The binder, an antibody Fv, covers a helical surface of a prebacteriocin from Alkalibacterium, where nonpolar side chains lie among polar and charged ones. Everything said here about structures and binding outcomes comes from computational prediction, with nothing measured.

The target sequence, possibly one domain of the protein: MNKSEQNQLIDLMSTAYSDPEVKTDGQMHQLLFDYAKQLSEGHNGRPICVGLSKEIGYFSLRNNMNTPQSLIELHNFVSPVQLSYGERMSATWWPGGG

The starting heavy and light chains: VH: EVQLVQSGAEVKKPGASVKVSCKASGYTFTMSNMHWVRQAPGQGLEWIGYIRTFIGYATYRRKFQGRVTMTADTSTSTVYMELSSLRSEDTAVYYCARANLRGGRSFIDYWGQGTLVTVSS VL: DVQVTQSPSSLSASVGDRVTITCRSSQSLLDSDGKNDLSWYLHKPGKAPQLLIYEASNRASGVPDRFSGSGSGTDFTLTISSLQPEDFATYYCQQYYQVPWTFGQGTKVEIK

Here is the predicted structure of the unmutated complex.
């Protein structure tokens, strides 16, 4: 992940962290903080992208597939990594999905 | 509207420290980074560093490493920059400046009014 | 570190003149998305700097269309097509391609 992509990822995480619909989910809110801090400290971004994709899917499941736009955009940014791991996508992420 | 309001002018002696505040309003504080830039008399703009406000993680230009500390208080939407071991060459106007994070592009779009720090014996 | 160097350091001009200021970077500022990480600022004494141009060529909101930016990679230009009385100021280019962010030394535009 190059410098521009890392900055984009952290910026999307900042937006999600600030989203009122995400702030009420303490698990997701803390995850966004921890992963952004790890990226800033020079940790490998690939496991973080995989973890974000997974945890956004879990967030969607526990919120009746009601996924805030900020998390949809974050998930779309990390999607290329996610596609190799099968069916973690909610219907709200999938084009044509119901 | 976006506003960045800085604390007032300071006069300090060499060896002292100064802490400048920058209160942000008109936008979601954690969706931007805050940069600090100074201008010494007769000189150009000099970047000092920045802080990512949502995680409180700061990055400083090497020449200021060890003398500068940036902190953010999300409850008051305020960023602080403290510069220690002041010397006469630290006399400058200090600006806080917001970096917009939209689209993964980070560039300064709004500036505070500036804080004059004078270091003299 | 990335250095940016402006030319000229100062110039004298009259209202209505076309003014051109150049900025050269020690390395390419072209990012992976095809945009250049260069901005231009206007600065008057006693006032905060004001954003004019970002991404080398995009005018910031509220900036008059007499201001234009151009260039890519290492060479960039700010053009003022018809200088107005309020345009007498110091102009800075700034790279945000990598930390530390760096400003050009400034170009002072003075009334002739």
């Amino acid at each position: 992940m190059n410098k521009s992509e890392q900055n984009q990822l952290i910026d999307l995480m900042s937006t999600a962290y600030s989203d009122p619909e995400v702030k009420t989910d303490g698990q997701m809110h803390q995850l966004l903080f921890d992963y952004a801090k790890q990226l800033s400290e020079g940790h490998n971004g690939r496991p973080i992208c995989v973890g974000l994709s997974k945890e956004i899917g879990y967030f969607s499941l526990r919120n009746n597939m009601n996924t805030p736009q900020s998390l949809i955009e974050l998930h779309n940014f990390v999607s290329p990594v996610q596609l190799s791991y099968g069916e973690r996508m909610s219907a709200t992420w999938w084009p044509g999905g119901g | 509207e976006v506003q960045l309001v800085q604390s007032g002018a300071e006069v300090k002696k060499p060896g002292a420290s100064v802490k400048v505040s920058c209160k942000a309003s008109g936008y979601t504080f954690t969706m931007s980074n805050m940069h600090w830039v100074r201008q010494a008399p007769g000189q150009g703009l000099e970047w000092i560093g920045y802080i990512r406000t949502f995680i409180g993680y700061a990055t400083y230009r090497r020449k200021f490493q060890g003398r500068v500390t940036m902190t953010a208080d999300t409850s008051t939407s305020t960023v602080y920059m403290e510069l220690s071991s002041l010397r006469s060459e630290d006399t400058a106007v200090y600006y806080c400046a917001r970096a917009n994070l939209r689209g993964g592009r980070s560039f300064i779009d709004y500036w505070g009014q500036g804080t004059l720090v004078t270091v003299s014996s | 570190d990335v250095q940016v160097t402006q030319s000229p350091s100062s110039l004298s001009a009259s209202v209505g003149d076309r003014v051109t200021i150049t900025c050269r970077s020690s390395q390419s500022l072209l990012d992976s998305d095809g945009k250049n990480d260069l901005s231009w600022y206007l600065h008057k004494p006693g006032k905060a700097p004001q954003l004019l141009i970002y991404e080398a060529s995009n005018r910031a909101s509220g900036v008059p269309d007499r201001f234009s930016g151009s260039g890519s990679g290492t060479d960039f230009t700010l053009t003022i097509s018809s200088l107005q009385p309020e345009d007498f100021a110091t102009y800075y280019c700034q790279q945000y391609y990598q930390v530390p962010w760096t400003f050009g030394q400034g170009t002072k535009v003075e009334i002739k």

Numbering runs sequentially along each chain, without an antibody numbering scheme. At the start, heavy F54 and I55 in CDR-H2 cover a largely nonpolar patch formed by target M13, S14, Y17, F33 and A36. Heavy R52 pairs with target D11, while CDR-H1 lies along target S14, T15 and S18. Each candidate is made from the best design so far, the incumbent, and judged against it.

Compared with the starting design, the candidate carrying heavy R52N/Y57A shows a large loss of predicted affinity. The arginine had offered a hydrogen bond to target N7, packing against I10 and the D11 salt bridge, while the tyrosine rested on target S40. With both shortened, the binder cannot be placed reliably, and neither mutation can be blamed alone.

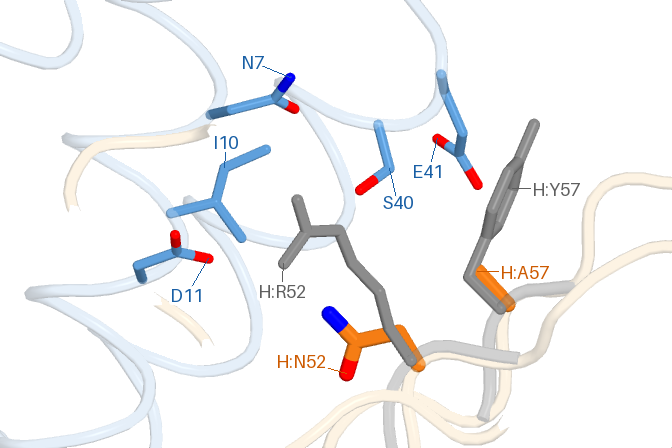
Heavy R52N/Y57A is laid onto the earlier pose near target N7, I10, D11 and S40, with old side chains gray, new ones orange and target residues blue. Each close-up shows one of several predicted models, with close polar atoms joined by dashes; some don't hold up in repeat predictions, and the text doesn't count them.

The candidate bearing heavy M31S is predicted to outperform the incumbent, and takes its place. Methionine lay against target T15 and S18, whereas serine hydrogen-bonds to S18 through its own backbone. A small polar residue probably suits these hydroxyl-bearing neighbors better than a long, greasy one.

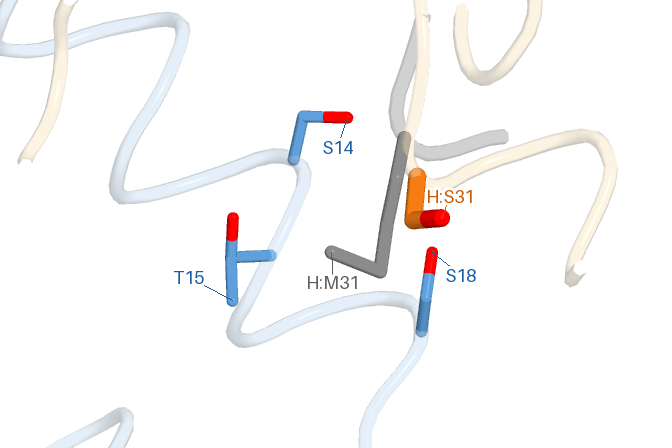
Heavy M31S is shown with target S14, T15 and S18.

Modelled binding after heavy R52Q is about unchanged, so the arginine stays. Glutamine gives up target N7, I10 and D11 and hydrogen-bonds to S40 instead. The binder shifts, losing CDR-H1 backbone bonds to target S18 but bringing heavy F54, I55 and L101 against target F33, K37 and N7, respectively. That packing may offset the missing salt bridge.

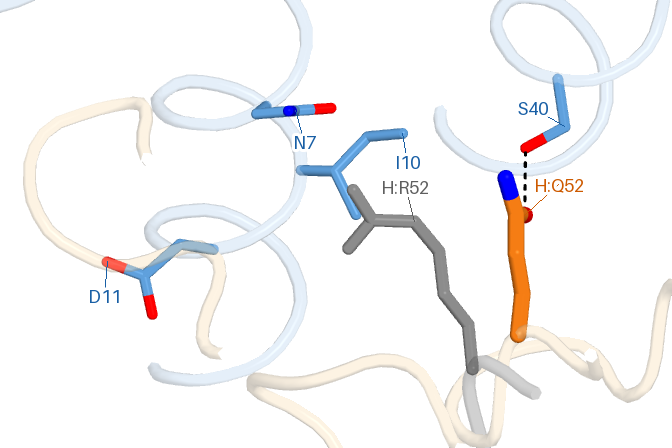
Heavy R52Q is shown with target N7, I10, D11 and S40.

Introduced together, heavy F54L/I55N/L101N severely compromise predicted affinity. They remove the ring from the nonpolar patch and put amides where aliphatic side chains met target F33, A36 and D11. No dependable complex emerges, plausibly because so much hydrophobic contact goes at once.

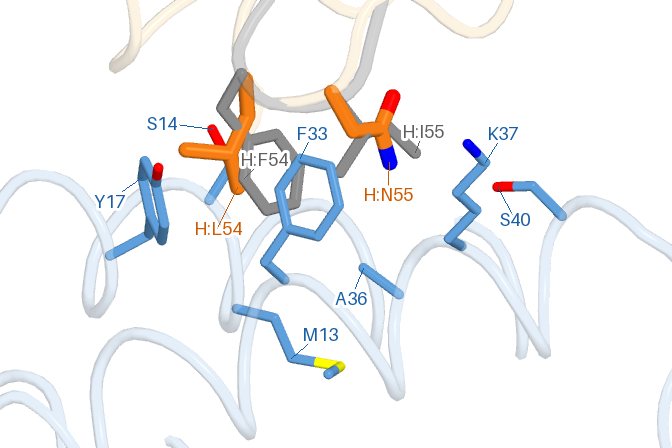
Heavy F54L/I55N is laid onto the earlier pose beside target M13, Y17, F33 and A36.

Heavy F54V/I55W/Y57A is computed to be strongly affinity-lowering. Two aromatic residues shrink, including the tyrosine bonded to the backbone of target S40, while a bulky indole replaces the isoleucine on target F33 and A36. A shape mismatch seems likely, but the binding geometry is too uncertain to show one.

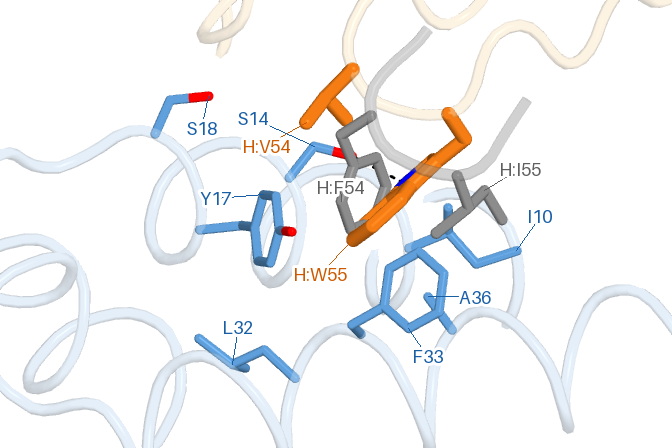
Heavy F54V/I55W is shown with target I10, Y17, F33 and A36.

With heavy G56D, recognition of the target is expected to improve, and the mutation joins heavy M31S in the incumbent. Glycine had no steady contact, and aspartate only grazes target K37. Next door, however, heavy I55 gains packing and a backbone hydrogen bond to that lysine, while light D31 loses its bond to target S4. The negative charge may help draw the lysine toward the loop.

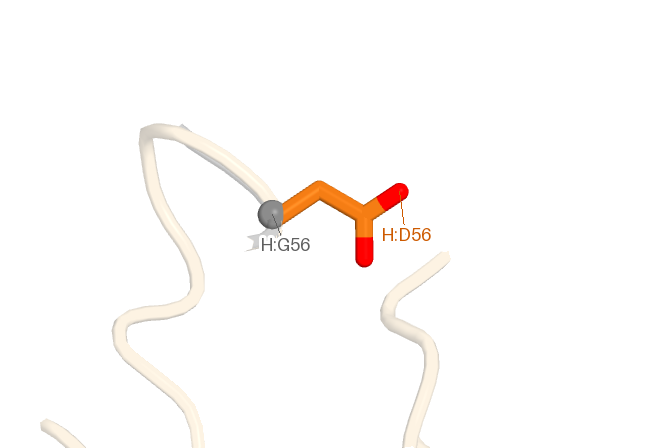
Heavy G56D is shown with no target residue close enough to draw.

Against this incumbent, the candidate carrying heavy F54L shows a large drop in predicted affinity. Phenylalanine spanned target I10, M13, S14, Y17 and A36, and with leucine the binder finds no convincing position. As this mutation stands alone, it suggests that the patch needs the breadth of a ring as well as hydrophobicity.

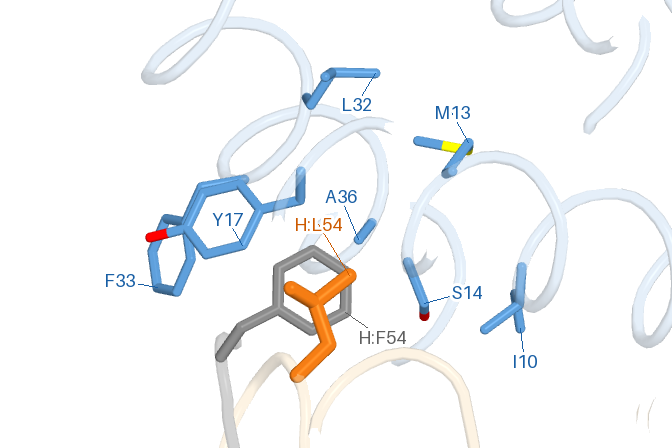
Heavy F54L is shown with target I10, M13, S14, Y17 and A36.

The candidate bearing light Q98D performs like the incumbent in the predictions and is set aside. Neither glutamine nor aspartate at this CDR-L3 position holds a lasting contact with the target here.

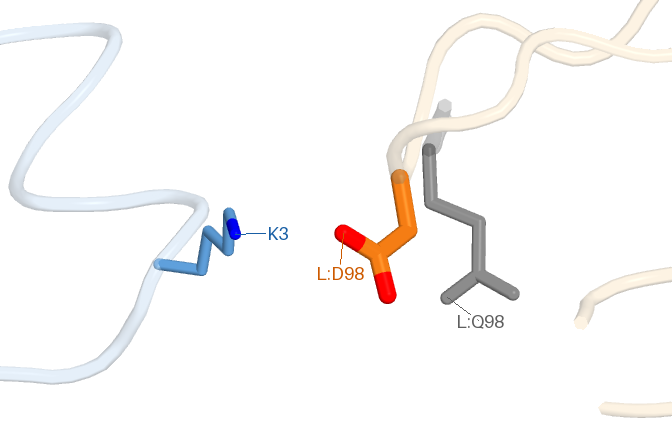
Light Q98D is shown with target K3.

Modelled binding after heavy R52H/F54W is greatly reduced. Histidine still meets target I10 but loses N7 and D11. Tryptophan reaches target L32 and F33 while leaving I10, and heavy T30 and Y57 lose hydrogen bonds to target S18 and S40. The larger ring may unsettle its neighbors, though its effect cannot be separated from the histidine's.

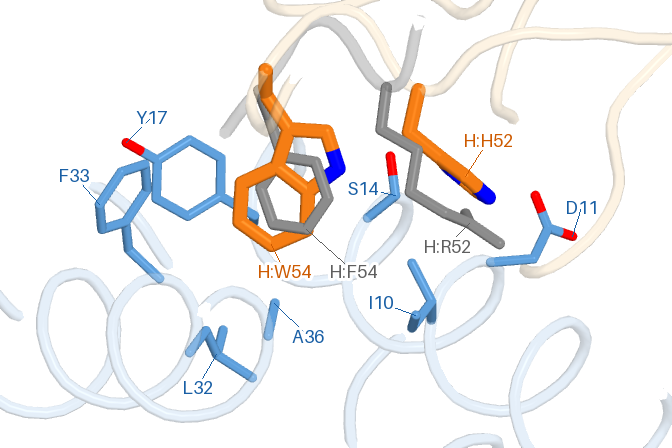
Heavy R52H/F54W is shown with target I10, D11, L32 and F33.

Introduced as a pair, heavy S106K/light Q98D improve predicted affinity, and both are carried forward. Light D98 now forms a salt bridge with target K3, while heavy position 106 in CDR-H3 goes from brushing target D11 to having no steady partner. Since light Q98D alone was neutral, the lysine appears to matter, by itself or in combination, but its contacts do not explain how.

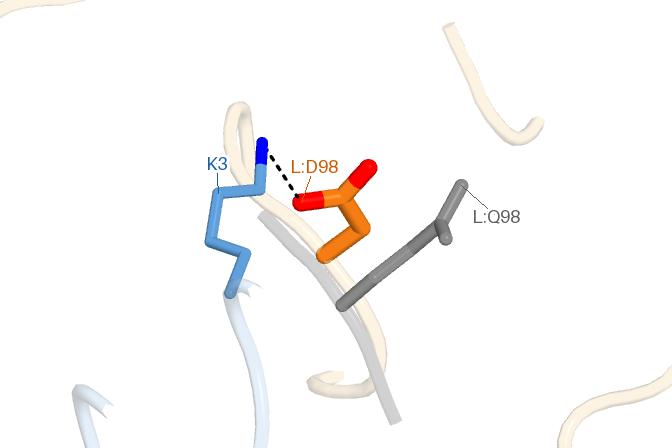
Light Q98D is shown near target K3.

Heavy R52F/I55A/R105E is computed to lower affinity sharply. It removes the charge that paired with target D11, trims the side chain lying on target F33, A36 and K37, and reverses a CDR-H3 charge that had no stable partner. The complex is too poorly defined to divide the damage among them.

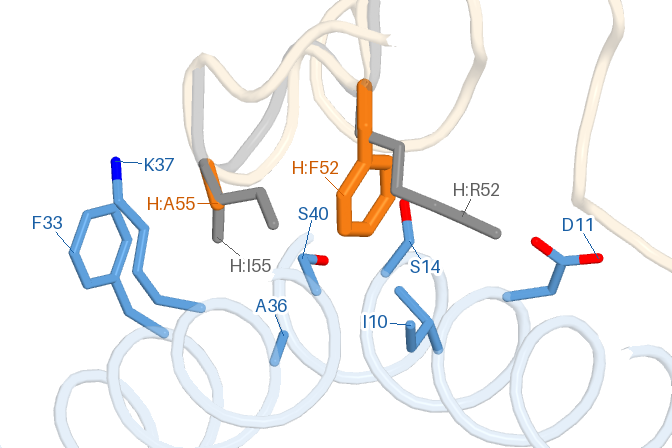
Heavy R52F/I55A is laid onto the earlier pose near target D11, F33, A36 and K37.

With heavy L101T, recognition is expected to continue much as before, and leucine is retained. Threonine lies against target D11 just as leucine does, so this contact apparently tolerates a smaller, more polar residue.

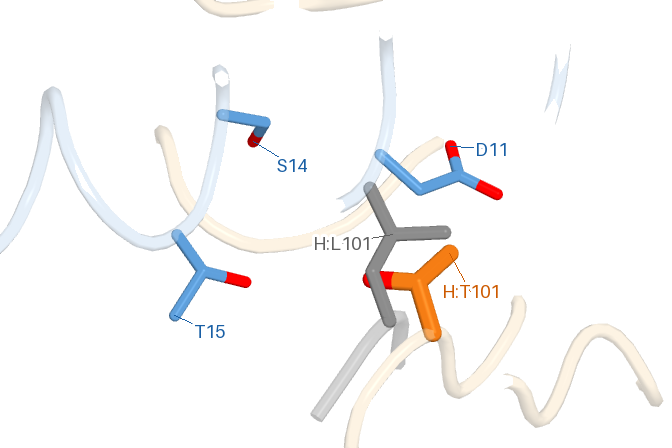
Heavy L101T is shown with target D11, S14 and T15.

Relative to the incumbent, the candidate carrying light V99L shows little change in predicted affinity and is not kept. Valine's glancing contact with target K3 disappears, as does the salt bridge from light D98. That bridge therefore seems to contribute little on its own.

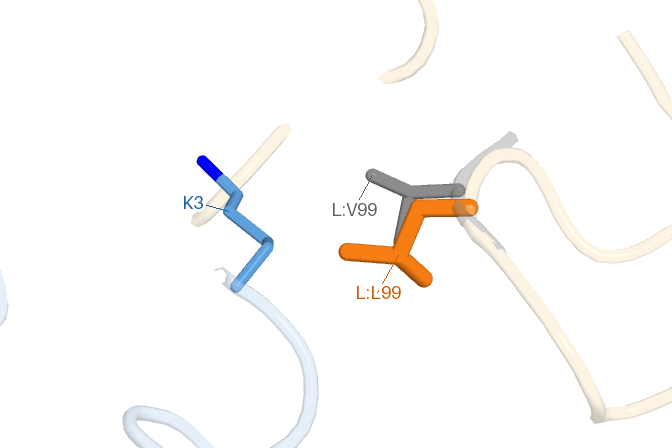
Light V99L is shown with target K3.

The candidate bearing heavy N33K/F54M and light S32H is predicted to fall far behind the incumbent. Lysine forms a salt bridge with target D11 and histidine a hydrogen bond with target Q8, both previously marginal contacts. Methionine trades target I10 and M13 for L32 and F33, and heavy T30 loses its backbone bond to target S14. The lost ring, or added bulk at heavy 33, may outweigh the new polar pairs.

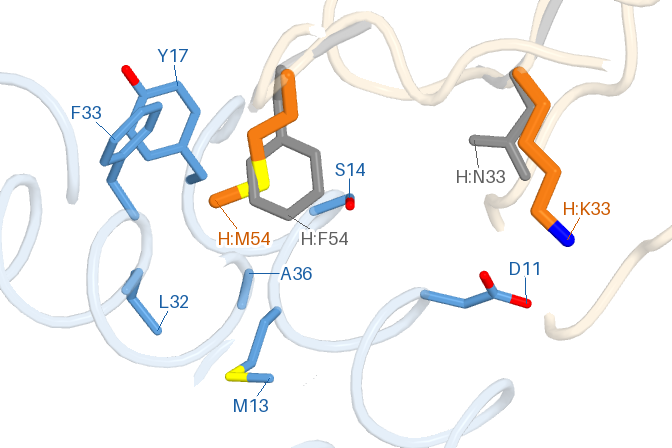
Heavy N33K/F54M is shown with target D11, M13, Y17, L32 and F33.

Modelled binding after heavy N33Y is much weaker. The CDR-H1 asparagine scarcely reached target D11, whereas tyrosine both leans on it and hydrogen-bonds to it, so the contacts do not account for the loss. One possibility, consistent with the lysine candidate, is that a large residue here crowds the site where heavy R52 meets target D11.

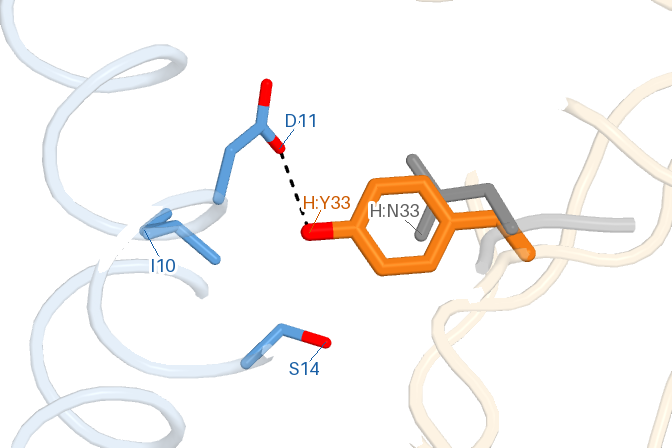
Heavy N33Y is shown with target I10, D11 and S14.

Introduced alone, heavy I55A badly compromises predicted affinity. Alanine still touches target A36 and K37 but loses F33 and the backbone bond to K37. The binder shifts, heavy R52 leaves target D11 for S40, and CDR-H1 loses backbone bonds to target S18. Similar losses were tolerated with heavy R52Q, which points to isoleucine's own grip as the likely difference.

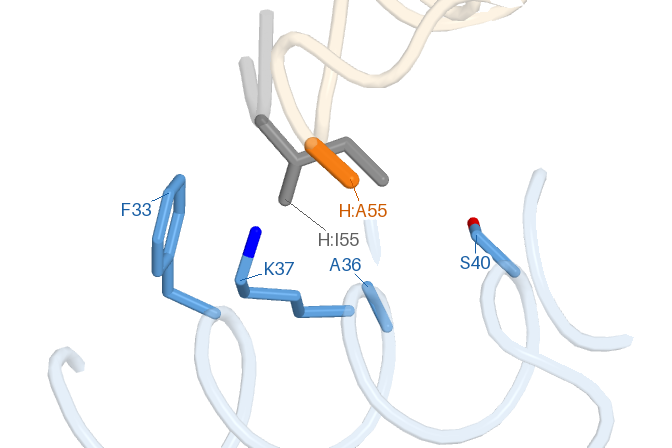
Heavy I55A is shown with target F33, A36, K37 and S40.

Heavy S31I/F54Y/Y57F is computed to be strongly affinity-lowering. It returns a hydrophobic residue to the vicinity of target S18, adds a hydroxyl to the central ring, and removes one from the tyrosine bonded to the backbone of target S40. No trustworthy arrangement results, so the cause remains open.

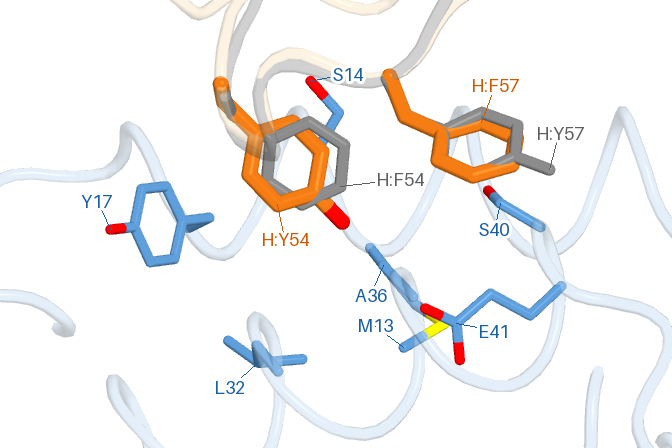
Heavy F54Y/Y57F is shown with target S14, Y17, A36 and S40.

With heavy T28D/S31D/F54Y, recognition is expected to improve, and this candidate becomes the incumbent. Both aspartates, at positions that previously met only target S18, form salt bridges with target K23, and heavy D31 also rests against S18. Heavy Y54 hydrogen-bonds to the side chain and backbone of target S14 and covers Y17, F33 and A36, leaving I10 and M13. As the binder shifts, heavy T30 loses its hydrogen bonds, heavy Y50 engages target D11 and heavy Y57 meets target I10. Charge pairing and the new hydroxyl may both help, but no mutation is isolated.

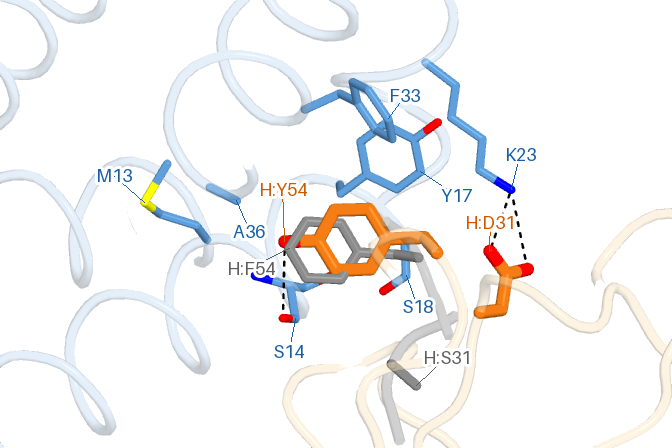
Heavy S31D/F54Y is shown with target S14, Y17, S18, K23 and F33.

This incumbent is the best design overall, predicted to bind far better than the start, with a confidently modelled interface. It differs from the start by heavy T28D/M31D/F54Y/G56D/S106K and light Q98D.

Its sequence: VH: EVQLVQSGAEVKKPGASVKVSCKASGYDFTDSNMHWVRQAPGQGLEWIGYIRTYIDYATYRRKFQGRVTMTADTSTSTVYMELSSLRSEDTAVYYCARANLRGGRKFIDYWGQGTLVTVSS VL: DVQVTQSPSSLSASVGDRVTITCRSSQSLLDSDGKNDLSWYLHKPGKAPQLLIYEASNRASGVPDRFSGSGSGTDFTLTISSLQPEDFATYYCQQYYDVPWTFGQGTKVEIK

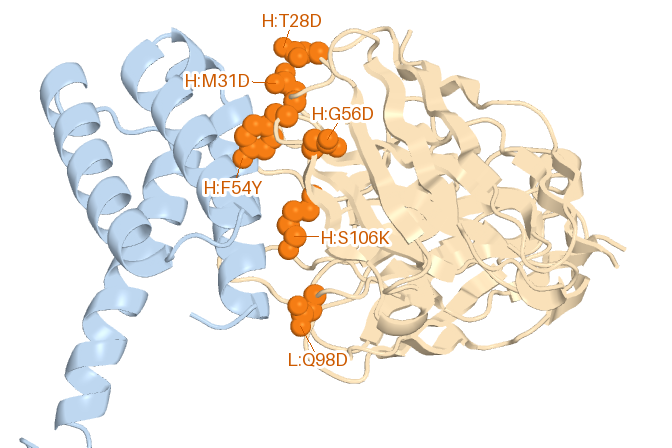
The final complex is shown with the target pale blue, the binder pale orange and side chains that differ from the start as orange spheres.

The predictions favor an interface carried by CDR-H2. Heavy 54 wants a six-membered aromatic ring over target S14, Y17 and A36, either phenylalanine or, alongside the CDR-H1 aspartates, tyrosine. Heavy 55 wants isoleucine's bulk against target F33, A36 and K37. Around them, the best design has heavy R52 and Y50 on target D11 and heavy Y57 on target I10 and S40, although glutamine is tolerated at heavy 52.

At the rim, the predictions favor acidic residues facing lysines: heavy 28 and 31 toward target K23, and heavy 56 near target K37. Heavy K106 with light D98 is also favored, for less clear reasons, while heavy 101 and light 99 accept the modest changes tried. The predictions argue against leucine at heavy 54, alanine at heavy 55, a large residue at heavy 33, and stripping several CDR-H2 contacts at once.